Scientist: What surface does this 88-residue minibinder cover on its target, a fascin domain-containing protein from Cyanophyceae?

The target sequence is: MPGIKIALKADTGNYLSRCNNCIPGGAYPDSAFVHVTELAGSPWAHWEIEHLDNGKYILKADTGNYLSRCNNCIPGGAYPDSVFVHVTDAASTPAAQWEIERLDNGKYAFKANTGNYMSRCNNCISGGAYPDSVFVHVADAASTPAAQWEIIFLP

The starting binder is: NLVYEFLYGLEYLSDAEQELRARRLEASLSDDDRREHRRLFDDYQRARRAAFAADPGDEALLARAEQAHHDALNRLSQFVFFDIGERQ

Predicted starting complex, target first:
Amino acid sequence: MPGIKIALKADTGNYLSRCNNCIPGGAYPDSAFVHVTELAGSPWAHWEIEHLDNGKYILKADTGNYLSRCNNCIPGGAYPDSVFVHVTDAASTPAAQWEIERLDNGKYAFKANTGNYMSRCNNCISGGAYPDSVFVHVADAASTPAAQWEIIFLP
Amino acid sequence: NLVYEFLYGLEYLSDAEQELRARRLEASLSDDDRREHRRLFDDYQRARRAAFAADPGDEALLARAEQAHHDALNRLSQFVFFDIGERQ
Repeated sequence: MPGIKIALKADTGNYLSRCNNCIPGGAYPDSAFVHVTELAGSPWAHWEIEHLDNGKYILKADTGNYLSRCNNCIPGGAYPDSVFVHVTDAASTPAAQWEIERLDNGKYAFKANTGNYMSRCNNCISGGAYPDSVFVHVADAASTPAAQWEIIFLP
Repeated sequence: NLVYEFLYGLEYLSDAEQELRARRLEASLSDDDRREHRRLFDDYQRARRAAFAADPGDEALLARAEQAHHDALNRLSQFVFFDIGERQ
């Protein structure tokens, strides 16, 4: 059954998106970047969101794969935990399951199974296709605008 | 799932069909959630009707009305999906 679709807008005004072959030497072909400026015509920035029985959320990309923390998946990346779009069965994969916290400013933070938050990361990957990649390194999302996301519900 | 049944494809429905969905969802809610849903839903329908009625020749008015429609849909959707959905 098709899920409810959303977009995730970062502090820059750009959208979280699947990015194919954007990281030389990355563990999987599809990574997450924050480069998309316009949602119309950009299905790679559209996510189906589902609430699991355990209270966490999974986010399915246009490929049918899920957004997931990925440990040591980028040689030379700024932090050990990056974000890729490689998981096929998110319900059985804790790294692809997110806690979503509403912040006082009305934005949302996405907490991974490590307790850290998904965040835009500027110039964190040498040779990446775009300057803003996505990592799971932030311990305090409320004080870190790059880890704060607007959730936009799509028709 | 009542949250899914309310949200999926809402924008493609007539006002009357949307109202039936709203009543169906509201029948399952606490008094406080029903009141808040009704407030957000009525605001949404008002903004949607205003955007539909906006003169396409007045580009600034149309842009403001479309933005208000989008914002109202988003507030309603966030309440239904996160606030109501987490209680179910």

Colleague: It covers a largely hydrophobic patch of target strands, including Ile4, Ile49, Tyr57, Tyr108 and Phe153, and the loops at both ends of the chain. The binder's helix 4 lies across the strands, while helix 1 and the loop after it meet the chain ends. All structures and binding outcomes here are computed predictions, not measurements.

Scientist: Each round is compared with the parent, the best design so far. What does Phe82→Glu do in helix 4?

Colleague: It is predicted to impair binding severely. Phe82 nestles among the target's Ile49, Tyr57, Ile100, Tyr108, Ile151 and Phe153. With glutamate, the binder cannot be placed reliably, probably because burying a charge among those side chains is costly.

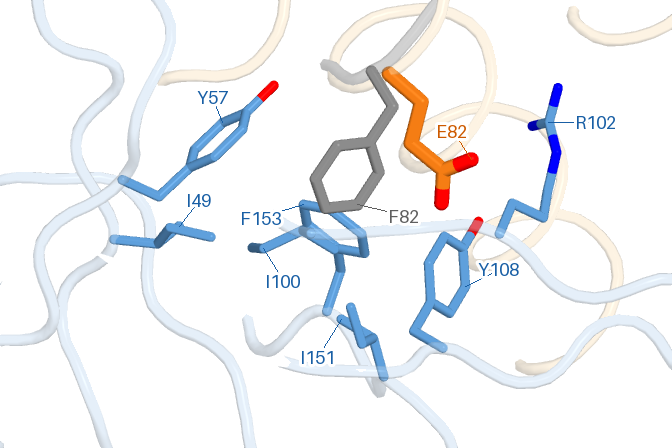
Phe82→Glu laid onto the parent's pose near target Tyr57, Tyr108 and Phe153, with the old side chain gray, the new one orange and target residues blue. In every panel, a dashed line is a polar contact in that particular model; the description keeps to bonds found in a majority of the models.

Scientist: And Phe82→Gln?

Colleague: Predicted affinity decreases sharply. Glutamine rests against target Arg102 and Tyr108, the binder shifts, and its Tyr4 and Asn74 lose hydrogen bonds to the backbone of target Pro2 and Ile151, respectively. Since glutamine is neutral, losing hydrophobic bulk seems damaging even without a charge.

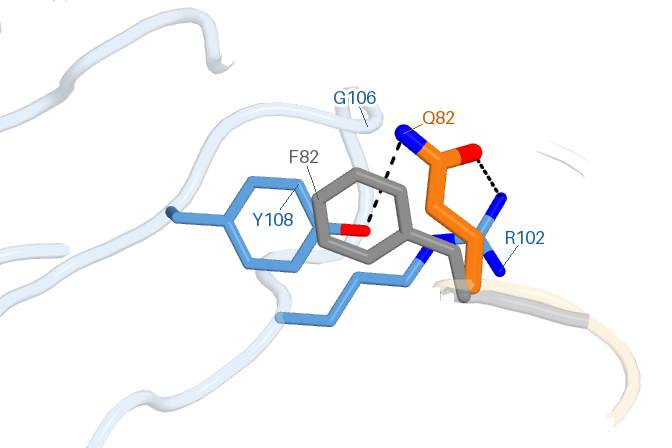
Phe82→Gln near target Arg102, Gly106 and Tyr108, with the parent laid onto the new pose.

Scientist: What about Asn74→Gln, earlier in that helix?

Colleague: This mutation is predicted to improve binding and is carried forward. Asparagine hydrogen-bonds to the backbone of target Ile151 and Phe153. Glutamine keeps the Phe153 bond and packs against Ile152 and Phe153. Its extra methylene may add enough packing to outweigh both the missing bond and binder Phe82's lost contact with target Ile49.

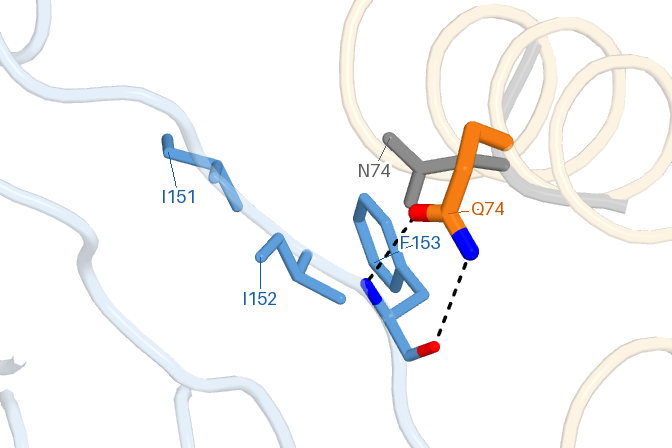
Asn74→Gln beside target Ile151, Ile152 and Phe153.

Scientist: How does Gln78→Leu fare, one turn along?

Colleague: Predicted affinity decreases, so glutamine stays. Both side chains lie against target Tyr108 and Phe153, but leucine cannot make glutamine's hydrogen bond to Tyr108. That suggests the tyrosine hydroxyl prefers a polar neighbour.

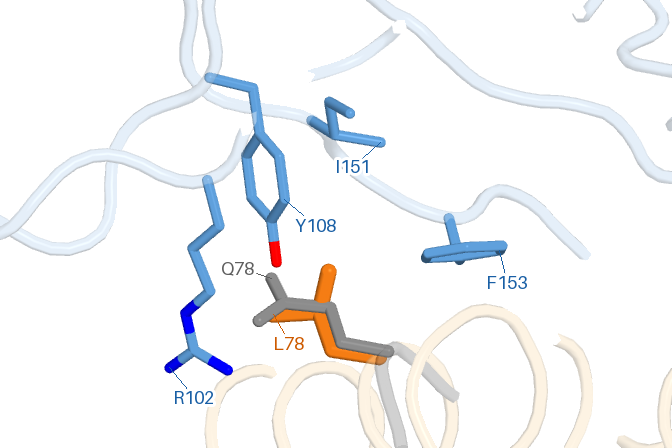
Gln78→Leu with target Arg102, Tyr108, Ile151 and Phe153.

Scientist: What happens with Phe81→Ile, also in helix 4?

Colleague: There is a large decrease in predicted affinity. The ring spans target Ile4, Ile49, Tyr57 and Phe153, whereas isoleucine reaches only Phe153. Being hydrophobic is apparently insufficient here without the reach of a ring.

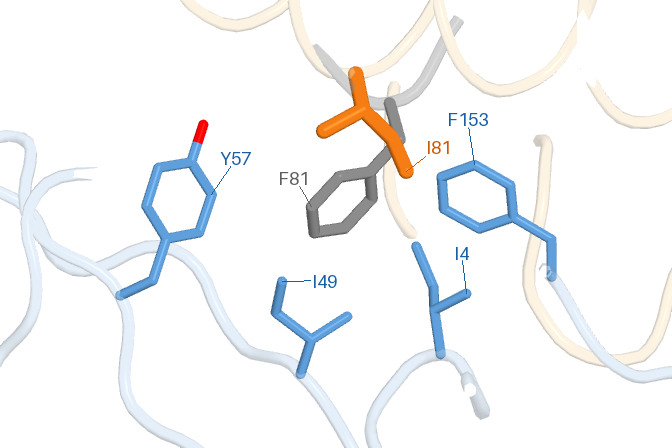
Phe81→Ile with target Ile4, Ile49, Tyr57 and Phe153.

Scientist: And Phe81→Gln?

Colleague: It is predicted to impair binding greatly, and Phe81 stays. No dependable placement emerges, so glutamine's contacts are unknown. A flexible amide is presumably a poor cover for the nonpolar surface beneath the ring.

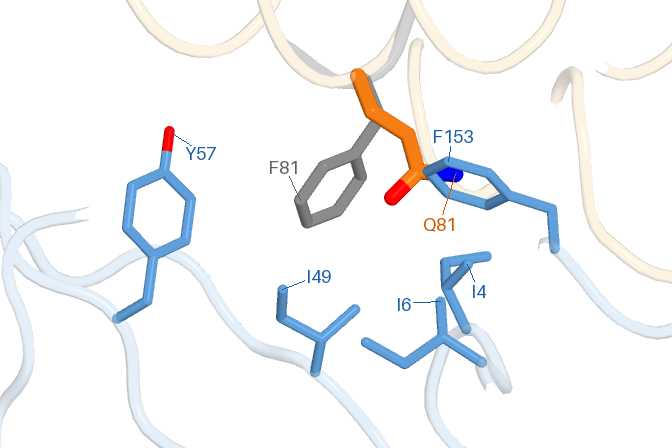
Phe81→Gln laid onto the parent's pose near target Ile4, Ile49, Tyr57 and Phe153.

Scientist: What does Asp83→Glu do, further along the helix?

Colleague: Predicted affinity is about the same, and the parent stands. Aspartate forms a salt bridge with target Arg102, which glutamate only grazes, while binder Phe82 regains target Ile49. Either the bridge contributes little or these changes offset each other.

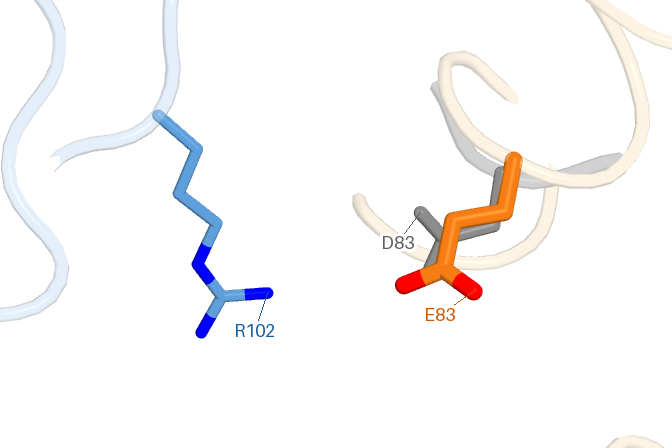
Asp83→Glu beside target Arg102.

Scientist: How about Leu73→Phe, in the same helix?

Colleague: Predicted affinity increases, making this the new parent. Leucine has no lasting contact with the target, but phenylalanine reaches its Phe153 and Leu154. The larger side chain probably extends the hydrophobic interface toward the target's C-terminus.

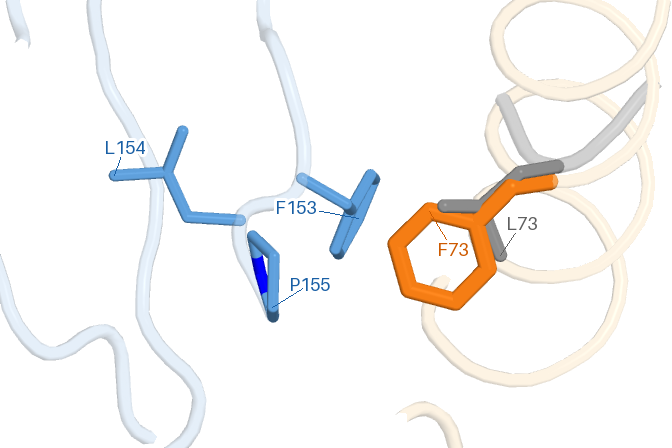
Leu73→Phe with target Phe153, Leu154 and Pro155.

Scientist: What comes of Tyr4→His + Phe81→Tyr + Glu86→Arg?

Colleague: Together they leave predicted affinity essentially unchanged, and none is kept. In helix 1, His4 retains tyrosine's contact with target Ile4 and its bond to the Pro2 backbone, but loses the packing against Met1, Pro2 and Gly3. Tyr81 covers the same residues as Phe81. Arg86, like glutamate, hydrogen-bonds to target Tyr57 and adds a bond to the Ile100 backbone, while binder Gln78 gains one to the target's Ile151 backbone. Another aromatic ring seems acceptable at 81, though gains and losses could be cancelling.

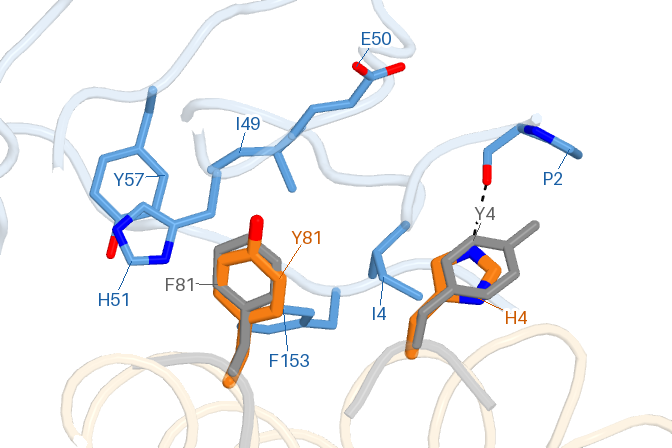
Phe81→Tyr and Tyr4→His with target Pro2, Ile4, Ile49, Tyr57 and Phe153.

Scientist: And Leu61→Gly, early in helix 4?

Colleague: Predicted binding hardly changes, so the parent remains. Neither residue makes steady contact with the target. Glycine often destabilizes helices, but no such cost is evident in this round.

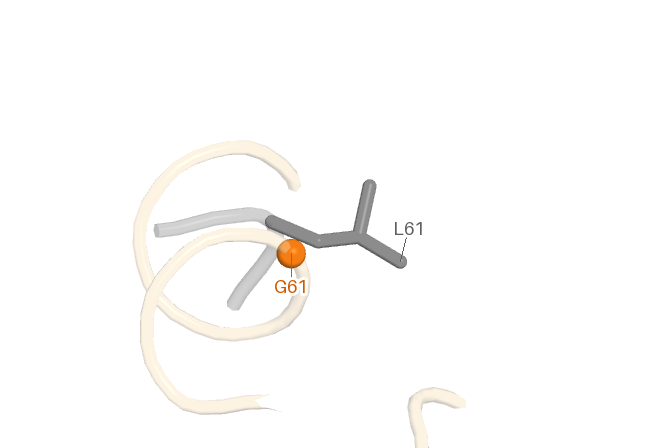
Leu61→Gly, with no target residue near enough to draw.

Scientist: What about Gln78→His + Gly85→Leu + Glu86→Pro, all in helix 4?

Colleague: The combination is predicted to improve binding, and all three are carried forward. In the parent, Gln78 by now only leans on target Phe153. His78 packs against Tyr108, Ile151 and Phe153 and hydrogen-bonds to Tyr108 and the Ile151 backbone, as suits a flat ring with polar nitrogens. Leu85 settles against target His51, which glycine merely brushed. Pro86 gives up the bond to target Tyr57 and only skims it and His51.

Helix 1 changes partners too. Binder Tyr4 leaves target Pro2 and Gly3 for Glu50 and the His51 backbone, and binder Leu7 meets target Phe153. This round alone cannot assign the credit.

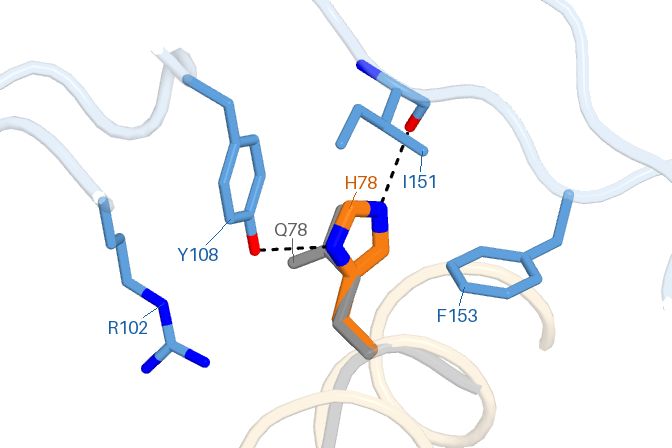
Gln78→His with target Arg102, Tyr108, Ile151 and Phe153.

Scientist: How does Tyr8→Val fare, in the loop after helix 1?

Colleague: Predicted affinity holds level, and tyrosine stays. Valine trades tyrosine's contact with target Pro2 for Gly3 and Ile4, so either way of touching the target's N-terminal stretch seems adequate.

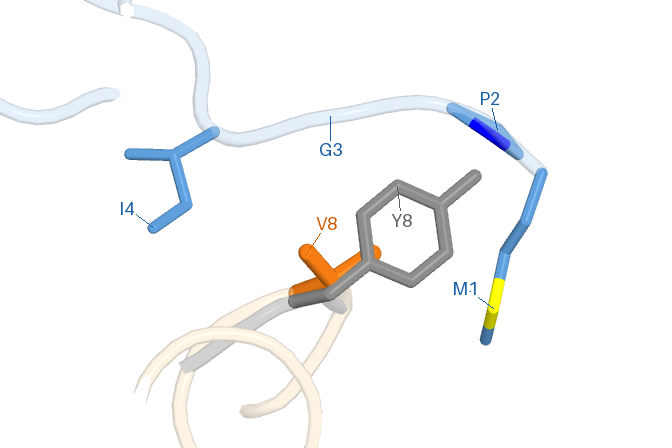
Tyr8→Val with target Met1, Pro2, Gly3 and Ile4.

Scientist: What does the reversion Leu85→Gly do?

Colleague: It has little effect on predicted binding, and the parent keeps leucine. Contact with target His51 fades, binder Tyr4 returns to target Pro2 and Gly3, and binder Leu7 leaves target Phe153. The earlier gain therefore seems to need neither Leu85 nor the new helix 1 contacts. That points to His78, Pro86 or both; the contacts suggest His78, but no variant isolates it.

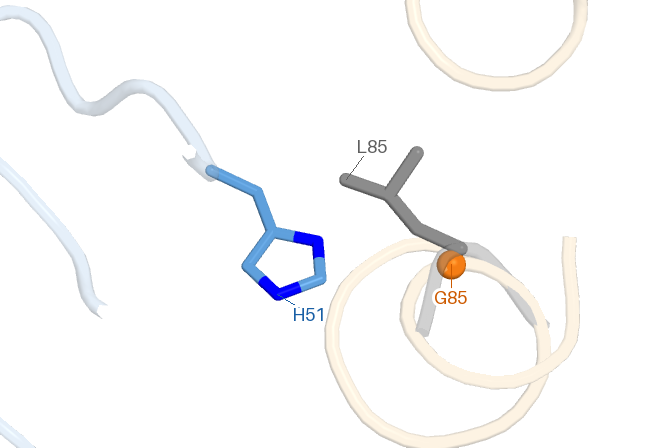
Leu85→Gly beside target His51.

Scientist: And Phe82→Leu?

Colleague: Predicted affinity is roughly unchanged, so Phe82 remains. Leucine keeps target Tyr57, Tyr108, Ile151 and Phe153 but misses Ile49 and Ile100. Elsewhere, binder Pro86 gains packing against target His51, binder Tyr4 loses target Glu50, and Asp83's salt bridge breaks. Set beside glutamate and glutamine, albeit in an earlier parent, this suggests that position 82 needs hydrophobicity more than aromaticity.

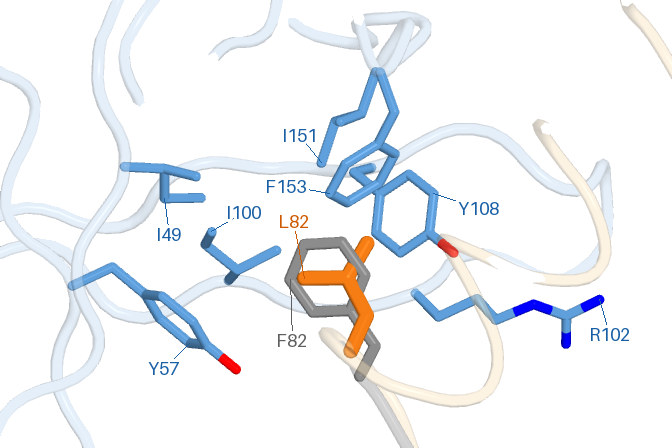
Phe82→Leu among target Ile49, Tyr57, Ile100, Tyr108, Ile151 and Phe153.

Scientist: What follows from Ser77→Ala, in helix 4?

Colleague: No real change in binding is predicted, and serine stays. Both small residues sit against target Phe153, so the hydroxyl appears dispensable. Binder Tyr4 again loses target Glu50 without evident cost.

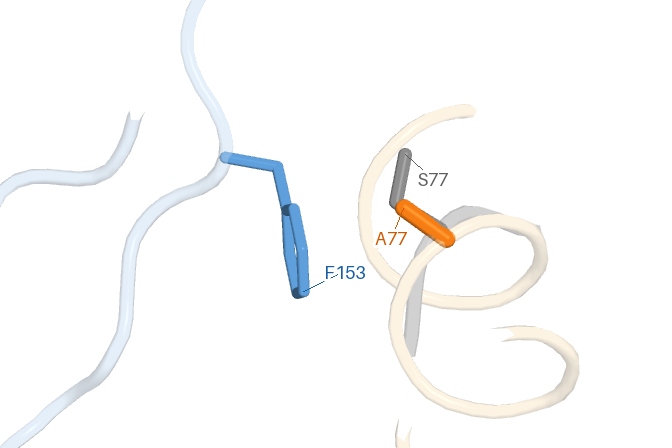
Ser77→Ala beside target Phe153.

Scientist: And Glu11→Asp, in the loop after helix 1?

Colleague: Predicted affinity stays much the same, and the mutation is not kept. Glutamate rests on target Pro155, which the shorter aspartate scarcely reaches. Binder Phe73 picks up Pro155, perhaps compensating, while binder Tyr4 lets go of target Glu50.

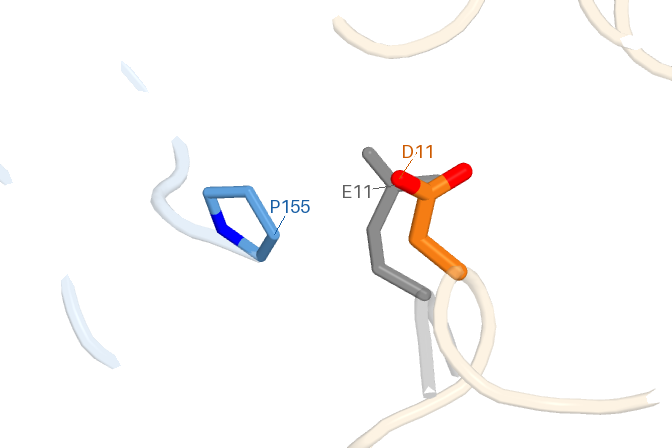
Glu11→Asp beside target Pro155.

Scientist: Which design comes out best overall?

Colleague: The one carrying Leu73→Phe + Asn74→Gln + Gln78→His + Gly85→Leu + Glu86→Pro. Its predicted affinity increases greatly over the start, and its interface is modelled with confidence.

Its sequence is: NLVYEFLYGLEYLSDAEQELRARRLEASLSDDDRREHRRLFDDYQRARRAAFAADPGDEALLARAEQAHHDAFQRLSHFVFFDILPRQ

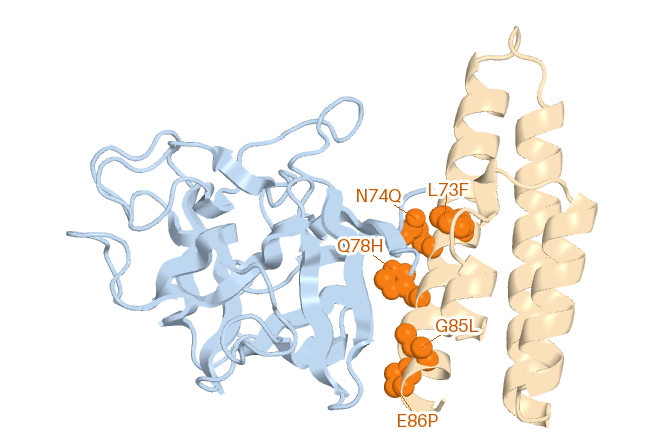
The whole final complex, with the target pale blue, the binder pale orange and side chains that differ from the start as orange spheres.

Scientist: So what does this target want from a binder?

Colleague: The predictions favor a helix that covers the hydrophobic strands around target Phe153, anchored by binder positions 81 and 82. Position 81 appears to need an aromatic ring, while 82 accepts phenylalanine or leucine. Around them, the predictions favor phenylalanine at 73 to widen the packing, and side chains that both pack and hydrogen-bond: glutamine at 74 and, less certainly, histidine at 78. The substitutions tried at 8, 11, 61, 77 and 83 matter little, as does reverting 85. What to avoid is a charged or small polar side chain at 82, an amide or short branched one at 81, and a purely nonpolar one at 78 beside target Tyr108.